The surface covered by the binder consisted of β-strands and an adjoining serine-rich loop, with acidic side chains flanking a small hydrophobic patch. It belonged to the lipoyl-binding domain of the glycine cleavage system H-like protein from Chlamydia pneumoniae. All structures and effects described here were predicted, and none was measured.

Target sequence: VVRLGLTEKMQKNLGAILHVDLPSVGSLCKEGEVLVILESSKSAIEVLSPVSGEVIDINLDLVDNPQKINEAPEGEGWLAVVR

Starting minibinder, 74 residues: SKSYILKAFERYKKEGSLEKLKIFIEILRAKLKMKRDKYAEELEEFEKIVEETDINDVEKIFKKLGEFVKRVFQ

Predicted starting complex, target first:
């Protein structure tokens, strides 16, 4: 079971995150494929899955609070859980 | 996720700039890759039009892109 999120270094390079597209719980993902899309004022950022597996949880708090990805990427700004 | 792409389209169309059009196309490309969707090749025509930068009618491009998004994500 892997809890996925950005590192502090990654979020600093992206600027403020304004919107996020999270995968569906129950979906399958493959290593190296797009798992999450982040929107900043300047670009869309693809977050690739580091593993293959089933998405078993997503951080729905980010729908209304995407800035948590910047504020605590390795804590409250987590993205998804894959097993 | 279908709701996300339609909502995103409306946000970017409302702003209406070439810069925002390019960002939405990045989002759309990423969504089509996530689904391994056959329409990823059709999107290439829109990317080429935008990359030429001679187009002064961004609103017309957004209109055609909206028709594509509705067809693909309904």
């Amino acid at each position: 079971v892997v809890r996925l999120g950005l590192t502090e270094k990654m979020q600093k390079n992206l600027g403020a995150i304004l919107h996020v597209d999270l995968p569906s719980v129950g979906s399958l993902c493959k290593e190296g494929e797009v798992l999450v899309i982040l929107e900043s004022s300047k670009s869309a950022i693809e977050v690739l899955s580091p593993v293959s597996g089933e998405v078993i949880d997503i951080n729905l708090d980010l729908v209304d609070n995407p800035q948590k990805i910047n504020e605590a990427p390795e804590g409250e700004g987590w993205l998804a859980v894959v097993r | 996720s279908k709701s996300y792409i339609l909502k995103a389209f409306e946000r970017y169309k409302k702003e209406g700039s070439l810069e925002k059009l390019k960002i939405f196309i990045e989002i759309l490309r990423a969504k089509l890759k996530m689904k391994r969707d056959k329409y990823a090749e059709e999107l290439e025509e829109f990317e080429k039009i935008v990359e030429e930068t001679d187009i002064n009618d961004v609103e017309k491009i957004f209109k055609k892109l909206g028709e594509f998004v509705k067809r693909v994500f309904q």

In the starting model, binder helix 1 directed Tyr4, Arg11 and Tyr12 at target Glu39. Along helix 2, binder Lys20 and Ile23 met the target loop, while Ile27 lay against target Glu39 and Ala44. Binder Ala30 and Met34 covered target Ile37, and binder Lys31 and Lys33 formed salt bridges with target Asp21 and Glu46, respectively. All mutations were made in the binder, each on the running best, which was initially this design.

The Arg29Ile/Ala30Val/Lys31Arg/Met34Leu variant was predicted to lose much of its affinity. Binder Arg29 had made no lasting target contact, but the other mutated residues had converged on target Ile37, and the variant could not be placed reliably. A branched valine, a bulkier cation and a less flexible leucine may have fitted this patch poorly, although their effects could not be separated. The starting design was retained.

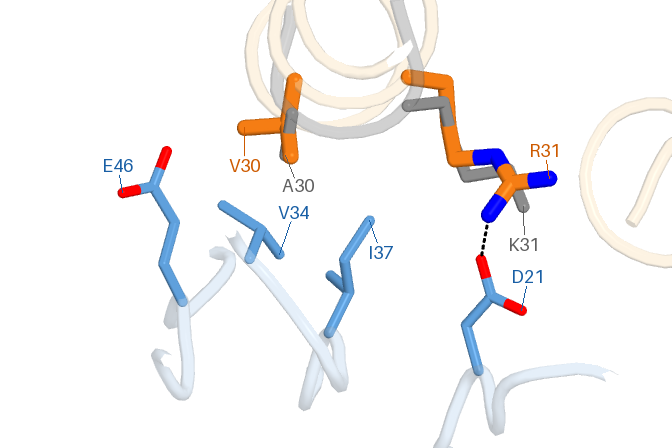
Ala30Val and Lys31Arg near target Asp21, Val34, Ile37 and Glu46, with old side chains gray, new ones orange and target residues blue. Only one of the repeated predictions is pictured each time, with dashes for its possible hydrogen bonds; the text counts only contacts that most of the models share.

The Leu28Arg design was computed to bind far less tightly than the running best and was discarded. Binder Leu28, in helix 2, had no persistent target partner, yet its replacement left the binding mode uncertain. The contacts did not explain this; a long, charged side chain may have disturbed packing between the binder's own helices.

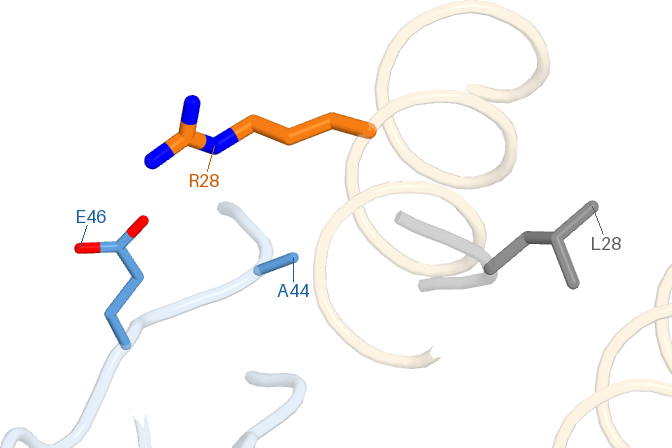
Leu28Arg near target Ala44 and Glu46, with the old binder superposed on the new pose.

For Ala8Leu, predicted affinity showed a steep decline from the running best. Binder Ala8, in helix 1, had only grazed target Glu39, and leucine gave no dependable complex. The larger side chain may have crowded the polar groups gathered around that glutamate. Alanine was kept.

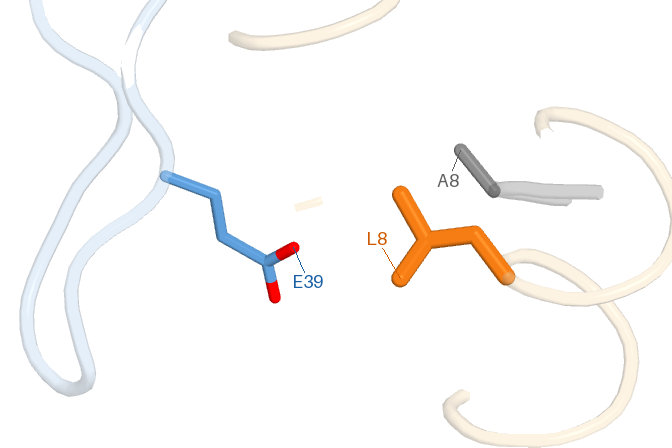
Ala8Leu beside target Glu39.

Against the target, the Leu18Ile form was predicted to perform better than the running best. Neither side chain at this helix 2 position engaged the target steadily, so the gain had no evident source at the interface. Moving the branch point closer to the backbone may have adjusted the binder's internal packing. This design became the running best.

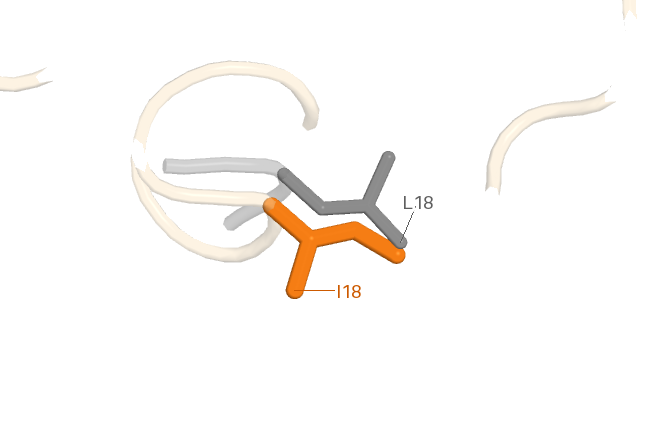
Leu18Ile, with no target residue near enough to be drawn.

Versus the running best, Leu6Met bound about equally well in the prediction. Neither leucine nor the more flexible methionine made a sustained target contact from this helix 1 position, consistent with a neutral exchange of hydrophobic residues. The running best was unchanged.

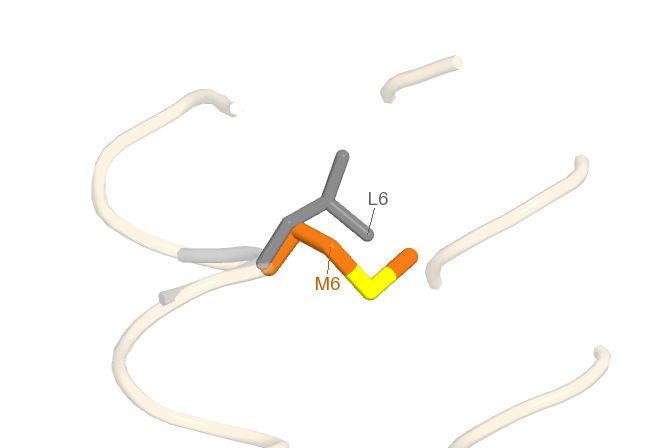
Leu6Met, with no target residue in drawing range.

The Arg11Ala/Lys20Asp/Ile27Glu/Lys31Arg variant lost a great deal of predicted affinity and was set aside. Binder Arg11 had hydrogen-bonded to target His19 and paired with target Glu39, which alanine could not do. Binder Lys20 had just brushed target Ser41, Ile27 had rested on target Glu39 and Ala44, and Lys31 had engaged target Asp21 and Ile37. No trustworthy pose emerged, plausibly because the binder shed positive charges and gained carboxylates opposite an acidic surface.

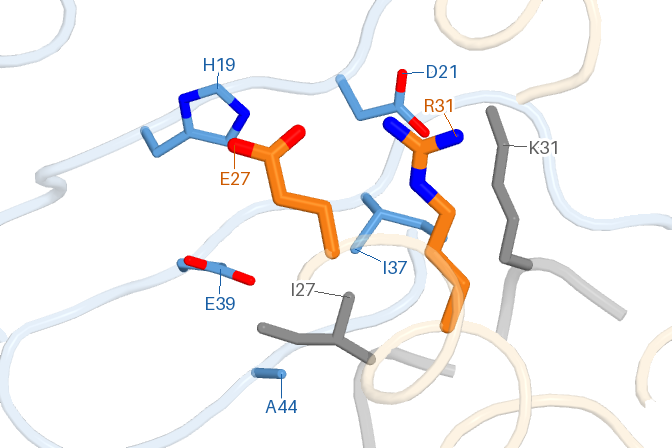
Lys31Arg and Ile27Glu with target His19, Asp21, Ile37, Glu39 and Ala44.

The Tyr4Asn/Arg11His/Tyr12Asn/Ile23Met design was expected to bind much less tightly than the running best. It shortened the helix 1 side chains that had bonded to target Glu39 and replaced the isoleucine lying against target Lys42 and Ser43. The shorter residues may have failed to reach the glutamate, but the modelled complex was too uncertain to show this. None of these mutations was kept.

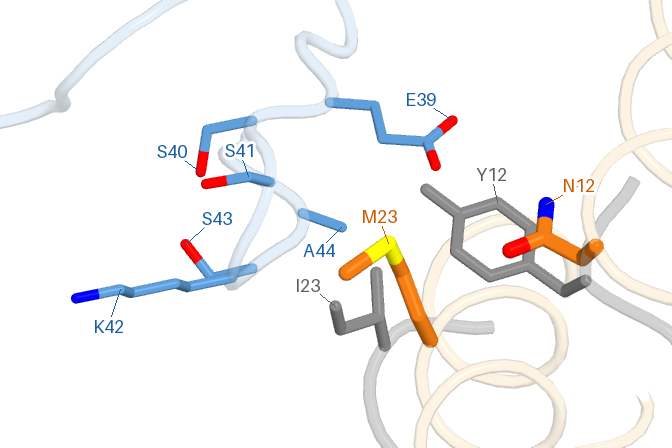
Ile23Met and Tyr12Asn along target residues Glu39 to Ala44.

For Leu6Met/Tyr12Lys/Glu26Gln/Glu42Asp, computed affinity showed an improvement over the running best. Binder Lys12 formed a salt bridge with target Glu39 in place of the tyrosine's hydrogen bond and packing. Binder Gln26 preserved the glutamate's hydrogen bond to the backbone of target Ala44 and also leaned on target Ser43, while binder Tyr4 lost its packing against target Glu39 but kept its hydrogen bond. Binder positions 6 and 42, the latter in helix 3, remained without steady target partners. The more positive charge probably suited this acidic site, although no single mutation could be credited. All four were carried forward.

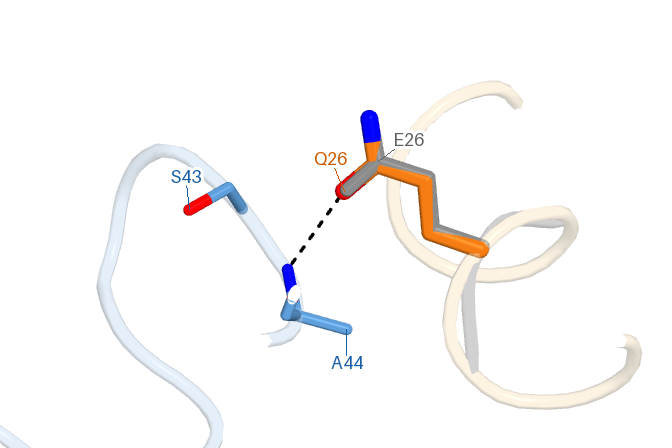
Glu26Gln beside target Ser43 and Ala44.

The Glu19Asp form performed on a par with the running best in the prediction and was not adopted. The mutation shortened a helix 2 side chain without changing its charge, and neither version held a target contact. Elsewhere, binder Met34 lost its packing against target Val36 and Ile37, at no apparent cost.

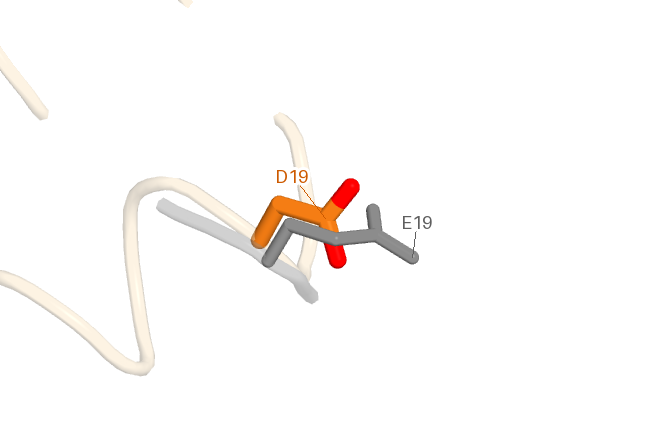
Glu19Asp, with no target residue close enough to appear.

Versus the running best, Ile23Asp/Gln26Phe/Lys31Leu/Met34Ile was modelled to bind far worse, and it was dropped. Binder Ile23 and Gln26 had covered target Lys42 to Ala44, Lys31 had paired with target Asp21, and Met34 had spanned target Val34, Val36 and Ile37. The variant had no well-defined placement. Leucine could not preserve the salt bridge, and the added acid and reshaped side chains may have further spoiled the fit of helix 2.

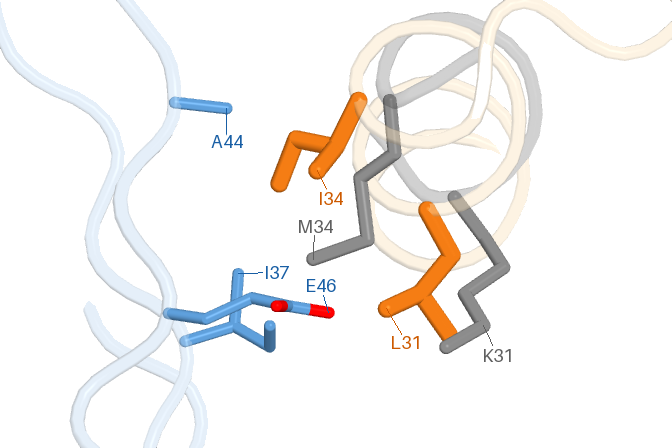
Met34Ile and Lys31Leu near target Ile37, Ala44 and Glu46, with the old binder overlaid on the new pose.

The Ala8Leu/Ile25Val/Lys33Arg/Met34Leu variant suffered a large predicted loss of affinity and was not retained. Binder Ile25 had lacked a steady target partner, whereas Lys33 had paired with target Glu46 and Met34 had covered the hydrophobic patch. The new contacts could not be established. Because Ala8Leu had already been damaging alone, crowding near target Glu39 may have sufficed, leaving the conservative helix 2 mutations unjudged.

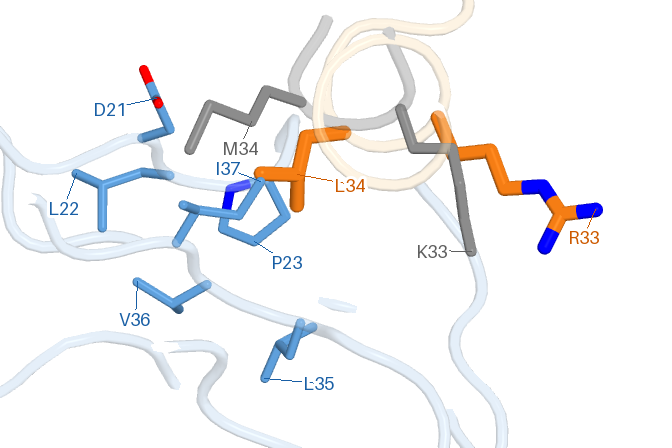
Met34Leu and Lys33Arg near target Asp21 to Pro23 and Leu35 to Ile37, with the old binder superposed on the new pose.

The Lys13Arg design was predicted to bind about as tightly as the running best, which stayed in place. The exchange conserved a positive charge in helix 1, and neither residue interacted consistently with the target.

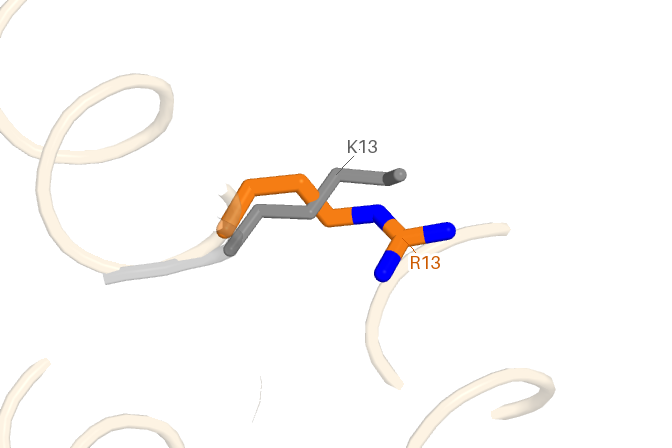
Lys13Arg, with no target residue near enough to be shown.

For Glu19Asp/Lys20Ala/Leu28Val/Ile61Phe, modelled affinity rose above that of the running best. Binder position 20 gave up its glancing contact with target Ser41, binder Ile27 ceased to rest on target Ala44, and none of the new residues engaged the target steadily. The contacts therefore did not account for the gain. Valine in helix 2 and phenylalanine in helix 4 may have repacked the binder, with position 28 staying hydrophobic, unlike in Leu28Arg. Only Glu19Asp had been tried alone, with a neutral result. The whole set was carried forward.

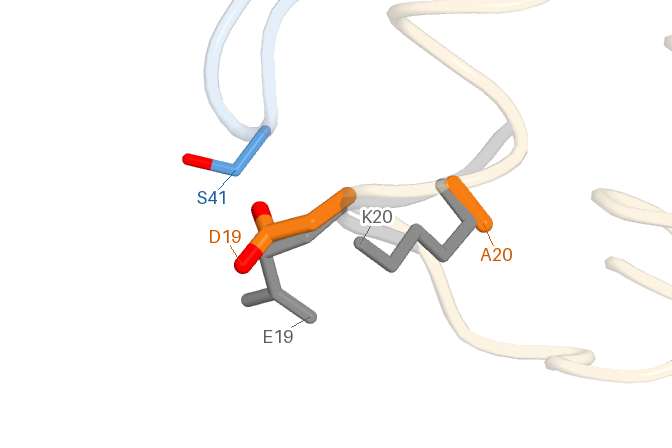
Lys20Ala and Glu19Asp near target Ser41.

Against the target, the Tyr4Asn/Lys12Arg/Gln26Val/Asp37Glu form was computed to perform far worse than the running best. Binder Tyr4 had lain across target Val20 and Asp21 and hydrogen-bonded to target Glu39, whereas asparagine reached only Asp21. Binder Val26 touched target Ala44 but lacked the glutamine's backbone hydrogen bond and its contact with target Ser43. Binder Lys31 also came away from target Ile37, and binder Lys35 lost its hydrogen bond to the backbone of target Leu28. In contrast, binder Glu37 preserved a salt bridge to target Lys30, and binder Arg12 kept the one to target Glu39 while adding packing there and hydrogen bonds to the backbone of target Ser40 and Ser41. The losses apparently outweighed these additions, and the design was discarded.

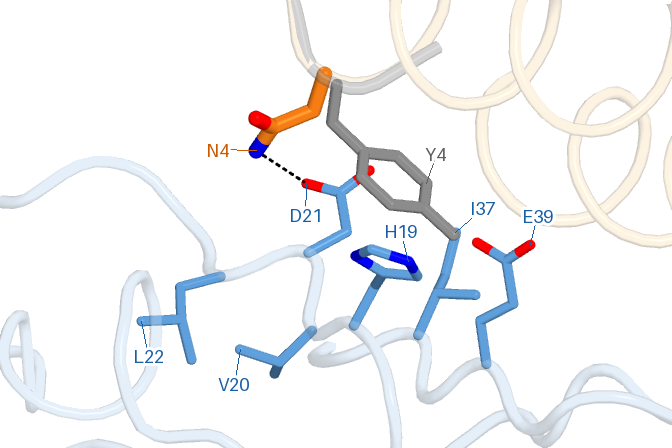
Tyr4Asn with target His19 to Leu22, Ile37 and Glu39.

Versus the running best, Ala30Val/Lys31Arg/Met34Leu/Gln74Asn was predicted to bind much worse and was not kept. The binder's terminal Gln74 had no steady target contact, but the other positions had enclosed target Ile37, and the pose again became unreliable. The same helix 2 trio had now fared badly in two backgrounds, which implicated the combination without singling out a member.

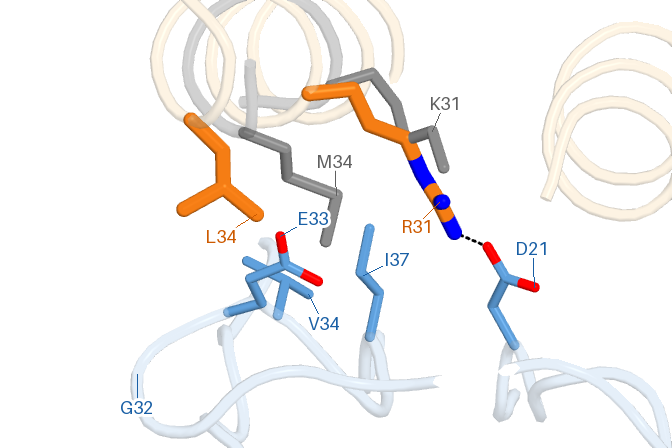
Met34Leu and Lys31Arg near target Asp21, Glu33, Val34 and Ile37, with the old binder overlaid on the new pose.

The best design overall carried Leu6Met, Tyr12Lys, Leu18Ile, Glu19Asp, Lys20Ala, Glu26Gln, Leu28Val, Glu42Asp and Ile61Phe. It was predicted to bind far better than the starting design, through a confidently modelled interface.

Final sequence: SKSYIMKAFERKKKEGSIDALKIFIQIVRAKLKMKRDKYAEDLEEFEKIVEETDINDVEKFFKKLGEFVKRVFQ

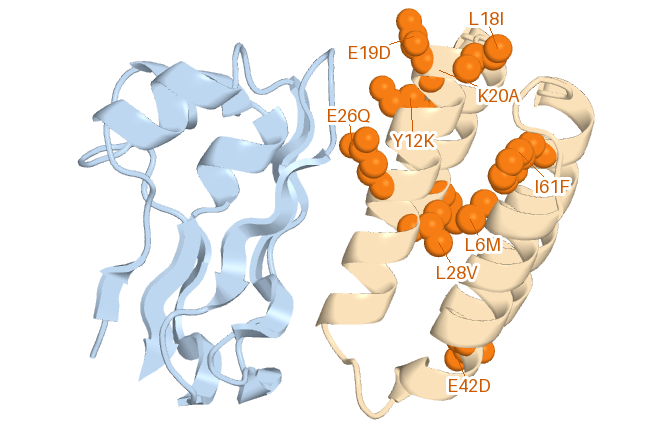
The final complex, with the target pale blue, the binder pale orange and side chains differing from the start as orange spheres.

Overall, the predictions favored a binder that met the target's acids with positive charges and hydrogen-bond donors: Tyr4, Arg11 and Lys12 around target Glu39, Lys31 at target Asp21, and Lys33 at target Glu46. They favored a small Ala30 and a flexible Met34 on the binder over the patch around target Ile37, with hydrophobic Ile23 and Ile27 and a hydrogen-bonding Gln26 along target Glu39 to Ala44. At the rim, binder Lys35 held the backbone of target Leu28, and binder Asp37 paired with target Lys30. The predictions disfavored leucine at binder position 8 and arginine at position 28, along with combinations that shortened the helix 1 donors, placed acids at binder positions 23 or 27, or reshaped the residues around target Ile37. Gains came from designs that largely preserved this interface, and each included a hydrophobic exchange at a position with no steady target contact.